The target is an AlpA family transcriptional regulator from Comamonadaceae, or possibly one domain of it: MQLHPTARQFDALPDEGLIRLAQLVASPKNPAAPVPISASSLWRMVKAGTFPAPLKLGAKTTCWRVADVRRWLAQQEVA

The starting design is a minibinder of 79 residues: PSLKDLVKRVEALLDRLTKLAPDNKKVDDLIANAHYDIWKIWKAYDASKSPEEEKKLKKKVEKLKARVNKIVAKFEAAQ

Predicted structure:
């Protein structure tokens, strides 16, 4: 109840911002992650084209655009 | 083995590494970068029109497997 910094961090991020995998999927360190699936499931969806493609920030950082993640989340809310 | 079989072997190693070193930032980055490399390999495979390109992609997957295997072995030895 007190603090879920990761959930607030995502909601506060601008659409132009970037998010890394550890901030994106659920883990003990990030239990309120915005995408409630495992990393393995997320990567299978990226390959299938059903989750947004990643991008590299520099040579060693794989990330996603926040706007793309939000768009994907909105699509999941529609039945 | 097919390209798909080789990729599945790497993905299994990555899943194992996640369990061996949870909440390790360096490992998390390595796993994300490895999945990004696999995604690029699939894009190249889908665009490929030659057996020579497929052989090159298989070699890339084998090199990735060797790198991931070394790290898995390091964490297993520390168990």
């Amino acid at each position: 109840m007190q603090l879920h910094p990761t959930a607030r961090q995502f909601d506060a991020l601008p659409d132009e911002g970037l998010i890394r995998l550890a901030q994106l999927v659920a883990s003990p360190k990030n239990p309120a992650a915005p995408v409630p699936i495992s990393a393995s499931s997320l990567w299978r969806m990226v390959k299938a084209g059903t989750f947004p493609a990643p991008l590299k920030l520099g040579a060693k950082t794989t990330c996603w655009r926040v706007a793309d993640v939000r768009r994907w989340l909105a699509q999941q809310e529609v039945a | 083995p097919s390209l798909k079989d080789l990729v599945k072997r790497v993905e299994a190693l990555l899943d194992r590494l996640t369990k061996l070193a949870p909440d390790n930032k360096k490992v998390d980055d390595l796993i994300a970068n490895a999945h990004y490399d696999i995604w690029k390999i699939w894009k190249a495979y889908d665009a490929s029109k030659s057996p020579e390109e497929e052989k090159k992609l298989k070699k890339k997957v084998e090199k990735l497997k060797a790198r991931v295997n070394k790290i898995v072995a390091k964490f297993e030895a520390a168990q």

The site combines a target helix, bearing S40, W43, V46 and K47, with nearby loops and strands that include P54, L55, K56 and T62. It offers nonpolar surface alongside several positive charges. From the binder's second helix, H35 lies against target W43, Y36 against the strands, W39 against target V46, A53 and P54, and W42 against target K47. From the first helix, binder D15 forms a hydrogen bond with target S40.

All structures and effects on binding here are computed, so they are plausible estimates rather than measurements. Each trial mutates the reference, meaning the best binder design so far.

Trial 1, V10T, leaves predicted binding about the same. This first-helix position makes no lasting contact with the target as either valine or the similarly sized but polar threonine. The reference keeps V10.

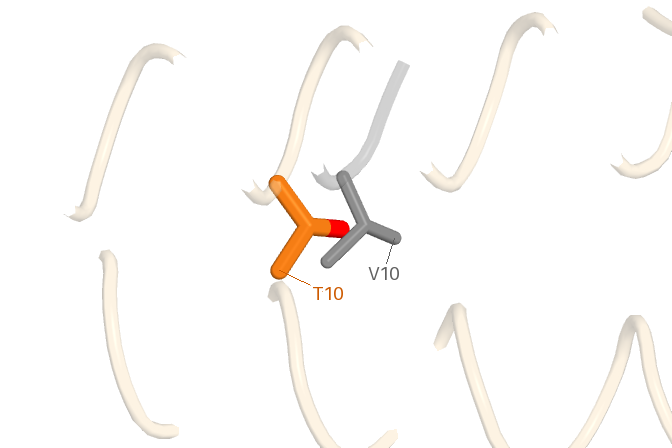
The V10T mutation, with the old side chain in gray and the new in orange; target residues, blue in other close-ups, are too distant to be drawn. Only one of the repeated predictions is pictured each time, with dashes for its possible hydrogen bonds; the discussion ignores those that don't recur across predictions.

Trial 2, Y36W, is predicted to improve binding. The tyrosine rests on target P54, L55, K56 and T62, and tryptophan keeps these partners while also reaching target W43. Its larger ring system probably helps by spanning the gap between the target's strands and helix. Nearby, binder H35 gains contact with target A39 and S40, although binder N33 loses its hydrogen bond to target T62. W36 joins the reference.

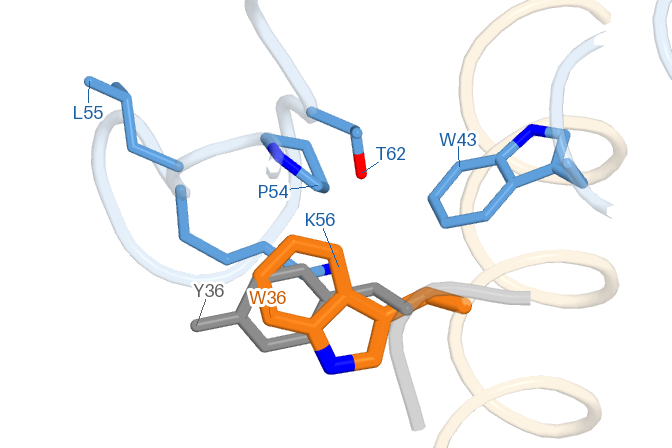
Y36W beside target W43, P54, L55, K56 and T62.

In trial 3, P22T+D28E+W42Y ranks lower and is dropped. Binder loop position 22 only grazes target K29 either way. In the second helix, E28 retains the aspartate's contact with target A22 but loses its salt bridge to target K29, while Y42 sits on target K47 as the tryptophan does. The lost charge pair or the smaller ring could be responsible, but the effects cannot be separated.

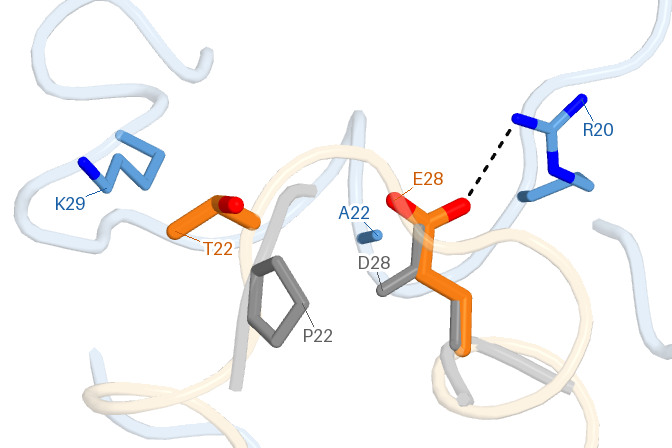
D28E and P22T with target R20, A22 and K29.

Trial 4 is K25E, and the predicted effect is negative. The lysine, early in the second helix, merely brushes target T61. Glutamate forms a salt bridge with target R20, as binder D29 now does too, while binder H35 loses contact with target A39. The new charge pairs look favorable, so the contacts do not readily explain the result. The reference is unchanged.

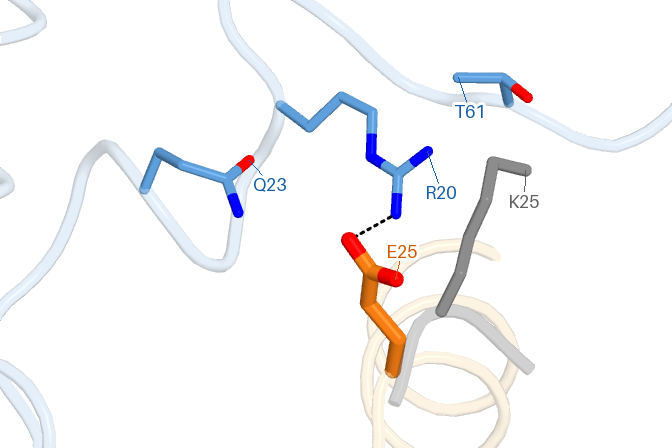
K25E with target R20, Q23 and T61.

With H35F, trial 5 is expected to give a stronger binder. Histidine touches target A39, S40 and W43, and phenylalanine extends this to target L21. A wholly nonpolar ring seems a better match for this largely hydrophobic patch. Binder D15 also gains a hydrogen bond to the backbone of target S40, and binder A32 meets target T62. F35 is carried forward.

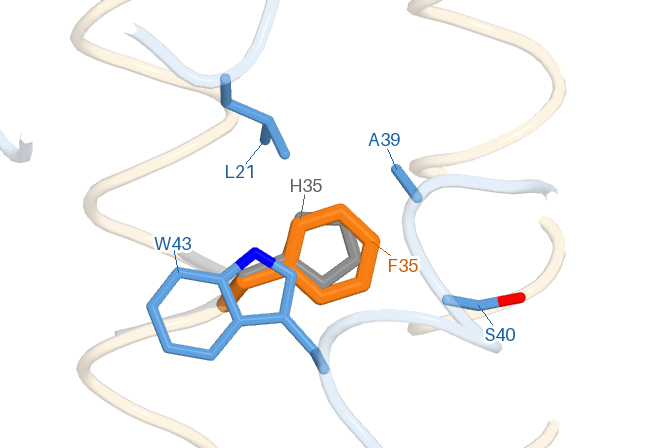
H35F among target L21, A39, S40 and W43.

Trial 6, E11T, ranks far lower. In the first helix, E11 lies against target S40 and forms a salt bridge with target R44. With threonine, the binder cannot be placed reliably on the target, so there are no new contacts to interpret. Threonine's branched side chain is generally less suited to helices, which may contribute. E11 stays.

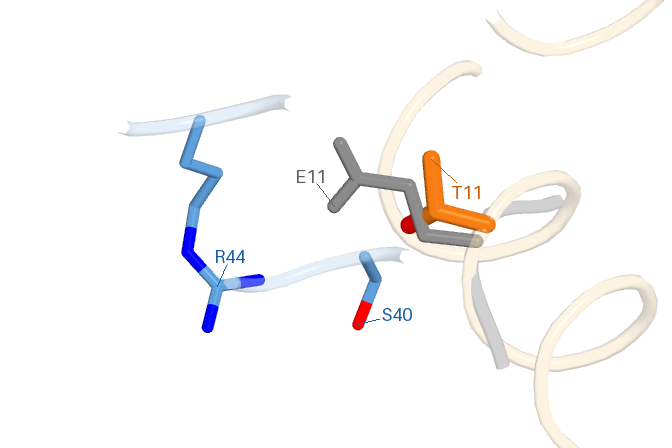
E11T with target S40 and R44.

Trial 7, D29N, is predicted to impair binding. Both side chains sit at the fringe of target R20, K60 and T61. Elsewhere, binder K25 loses a hydrogen bond to target T61, and binder D28 loses a salt bridge to target R20. Since asparagine is nearly a neutral copy of aspartate, negative charge probably matters beside these basic residues. The reference keeps D29.

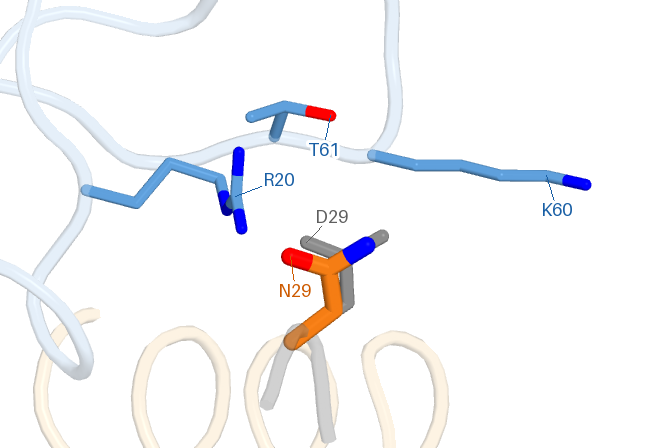
D29N near target R20, K60 and T61.

In trial 8, A21S ranks about level with the reference. This loop alanine hydrogen bonds to target K29 through its backbone, and serine also bonds to that lysine. The salt bridge from binder D28 to target R20 disappears here too, which cautions against blaming the previous result on that contact alone. The mutation is not retained.

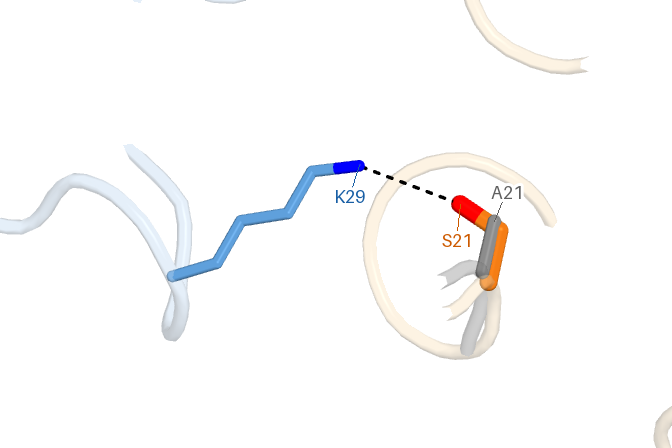
A21S next to target K29.

Trial 9, D29Q+F35W+W42Q, is predicted to bind worse. Q29 gives up the negative charge and only skims target K60, while Q42 still meets target K47. W35 keeps target W43 and reaches R44, but leaves target L21, A39 and S40. The binder shifts, and its D15 loses its hydrogen bonds to target S40. Tryptophan may be too bulky for the phenylalanine's place, though it is not tested alone. Despite new salt bridges to target R44 and K47, the variant is set aside.

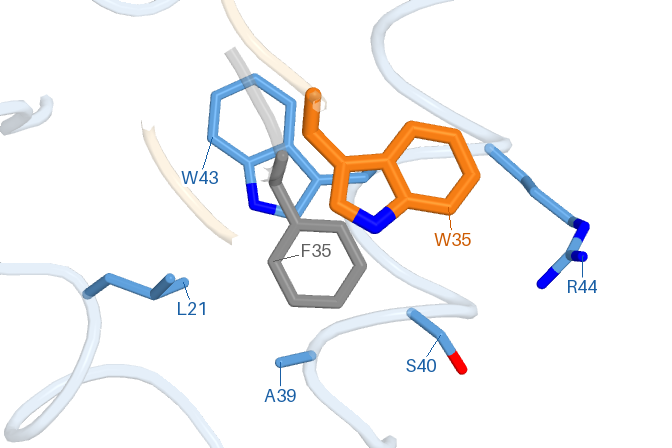
F35W with target L21, A39, S40, W43 and R44.

For trial 10, K19F+N24D+K25E, the predicted effect is positive. F19, in the first helix, takes over the lysine's contact with target P28, and aromatic rings often stack well on proline. Binder loop position 24 has no persistent target contact before or after. E25 exchanges the lysine's hydrogen bond to target T61 for packing and a salt bridge with target R20, which binder D28 no longer pairs with.

All three mutations enter the reference. K25E alone ranks lower in trial 4, on an earlier reference, so the gain may come from its companions or from the changed surroundings.

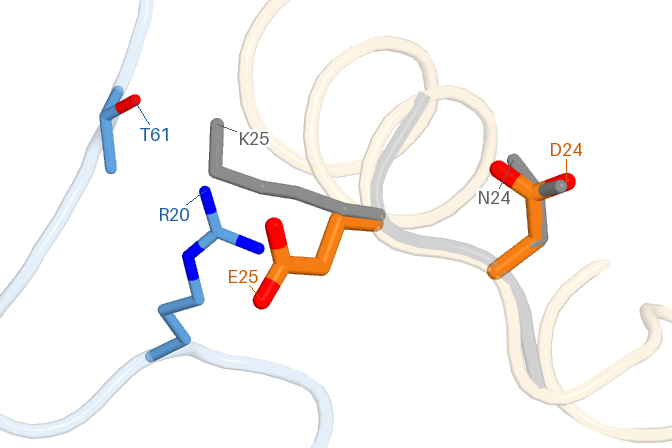
K25E and N24D with target R20 and T61.

Trial 11, F35Y, is expected to yield a weaker binder. Tyrosine preserves the ring's contacts with target L21, A39, S40 and W43 and adds hydrogen bonding to S40, while binder D15 loses its packing against that serine. The new bonds may not repay the cost of taking a hydroxyl group out of water. F35 remains.

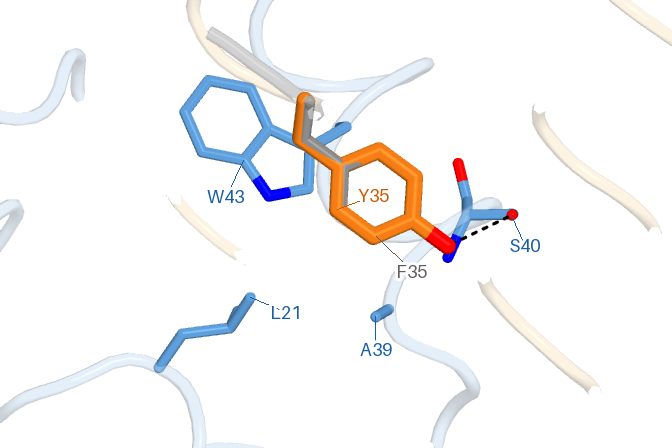
F35Y among target L21, A39, S40 and W43.

Trial 12, E11D, has little predicted effect. The shorter aspartate still touches target S40 but lacks the salt bridge to target R44. That particular bridge therefore appears dispensable, at least while the position stays acidic. The reference keeps E11.

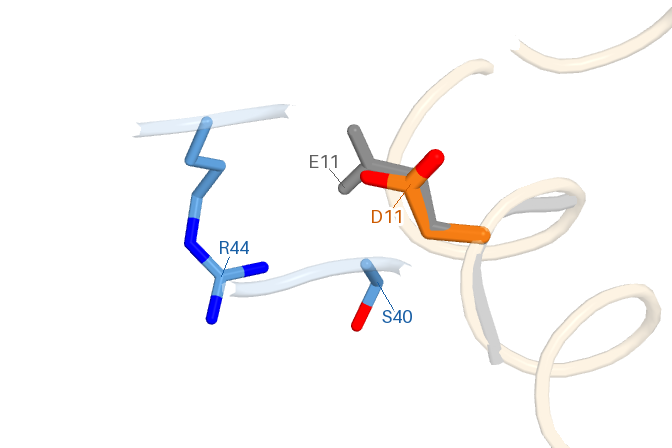
E11D beside target S40 and R44.

In trial 13, F19K+F35Y+W36F ranks lower and is discarded. K19 has only a glancing contact with target P28, Y35 loses target L21, and F36 loses target L55. Binder D15 also loses its hydrogen bonds to target S40, and binder E11 its salt bridge to target R44. Reduced nonpolar packing fits the earlier trials, but no single mutation can be assigned the loss.

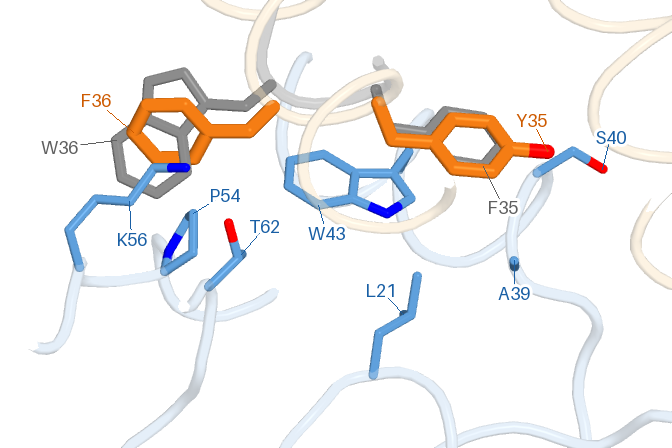
W36F and F35Y with target L21, A39, S40, W43, P54, K56 and T62.

Trial 14, E11R, is predicted to impair binding. The arginine makes a backbone hydrogen bond to target S40 and lies against target R44, replacing a salt bridge with neighboring positive charges. Repulsion is a likely cost, even though binder D46 gains a salt bridge to target K47. Together with the threonine and aspartate results, this suggests a preference for an acidic residue, and E11 is retained.

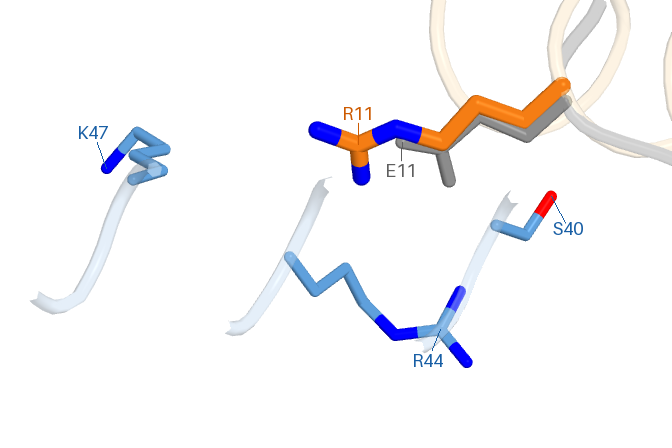
E11R with target S40, R44 and K47.

Trial 15, T18V, is predicted to bind better. This first-helix threonine lightly touches target S27, K29 and A39, and valine adds equally light contact with target V25 and A26. Replacing a hydroxyl with a methyl group may suit these partly nonpolar surroundings. The benefit could also be indirect, since binder D23 gains a hydrogen bond to target T6, and binder D28 now rests on target R20 and bonds to the backbone of target A22. V18 is adopted.

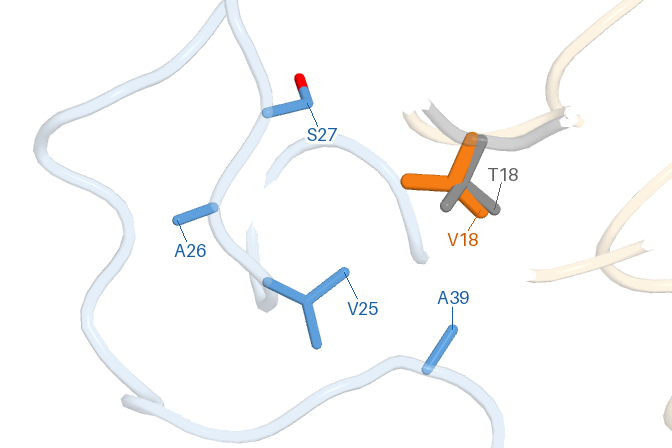
T18V near target V25, A26, S27 and A39.

Trial 16, V7A, ranks lower. Neither side chain at this first-helix position has a stable target contact, yet binder E11 loses its packing on target S40, and binder D23 and D29 lose hydrogen bonds to target T6 and T61, respectively. Valine may support the binder's own fold, although the contacts cannot establish this. V7 stays.

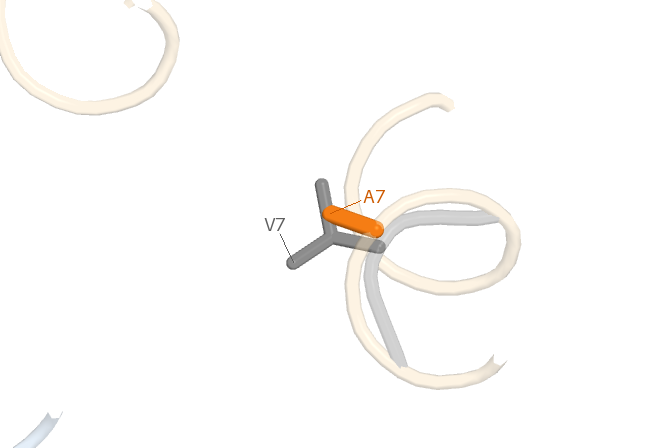
V7A, with no target residue near enough to be drawn.

The best design overall is that of trial 15, which carries T18V+K19F+N24D+K25E+H35F+Y36W. It ranks far above the start, and its interface is predicted with confidence: PSLKDLVKRVEALLDRLVFLAPDDEKVDDLIANAFWDIWKIWKAYDASKSPEEEKKLKKKVEKLKARVNKIVAKFEAAQ

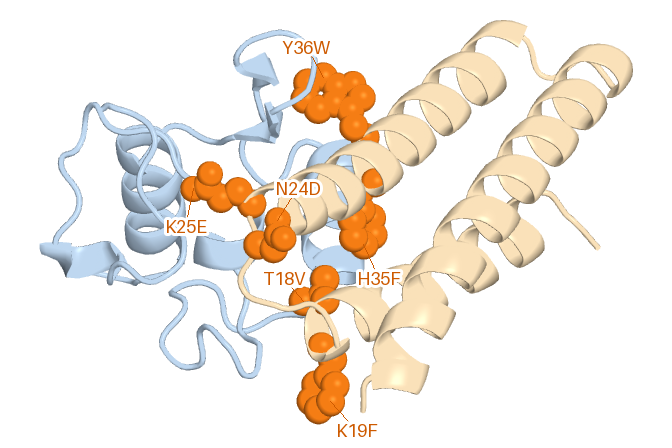
The final complex, with the target in pale blue, the binder in pale orange and side chains that differ from the start as orange spheres.

The predictions favor an aromatic core on the binder's second helix. Phenylalanine at 35 covers target L21, A39, S40 and W43, and tryptophan at 36 links target W43 to the strands. Binder W39 and W42 extend this surface toward target K47, though neither is varied alone. On the first helix, valine is favored at 18, and F19 lies on target P28, with support only from combined mutations.

Around that core, the predictions favor acidic binder residues: glutamate or aspartate at 11, near target S40 and R44, and aspartate at 29, near target R20. Binder D15, D23, D28 and N33 supply hydrogen bonds, while E25 pairs with target R20 without a demonstrated benefit of its own. The changes to avoid are tyrosine and perhaps tryptophan at 35, smaller rings at 36, loss of negative charge at 11 or 29, and trimming V7 to alanine. An added salt bridge or hydrogen bond does not by itself ensure better predicted binding.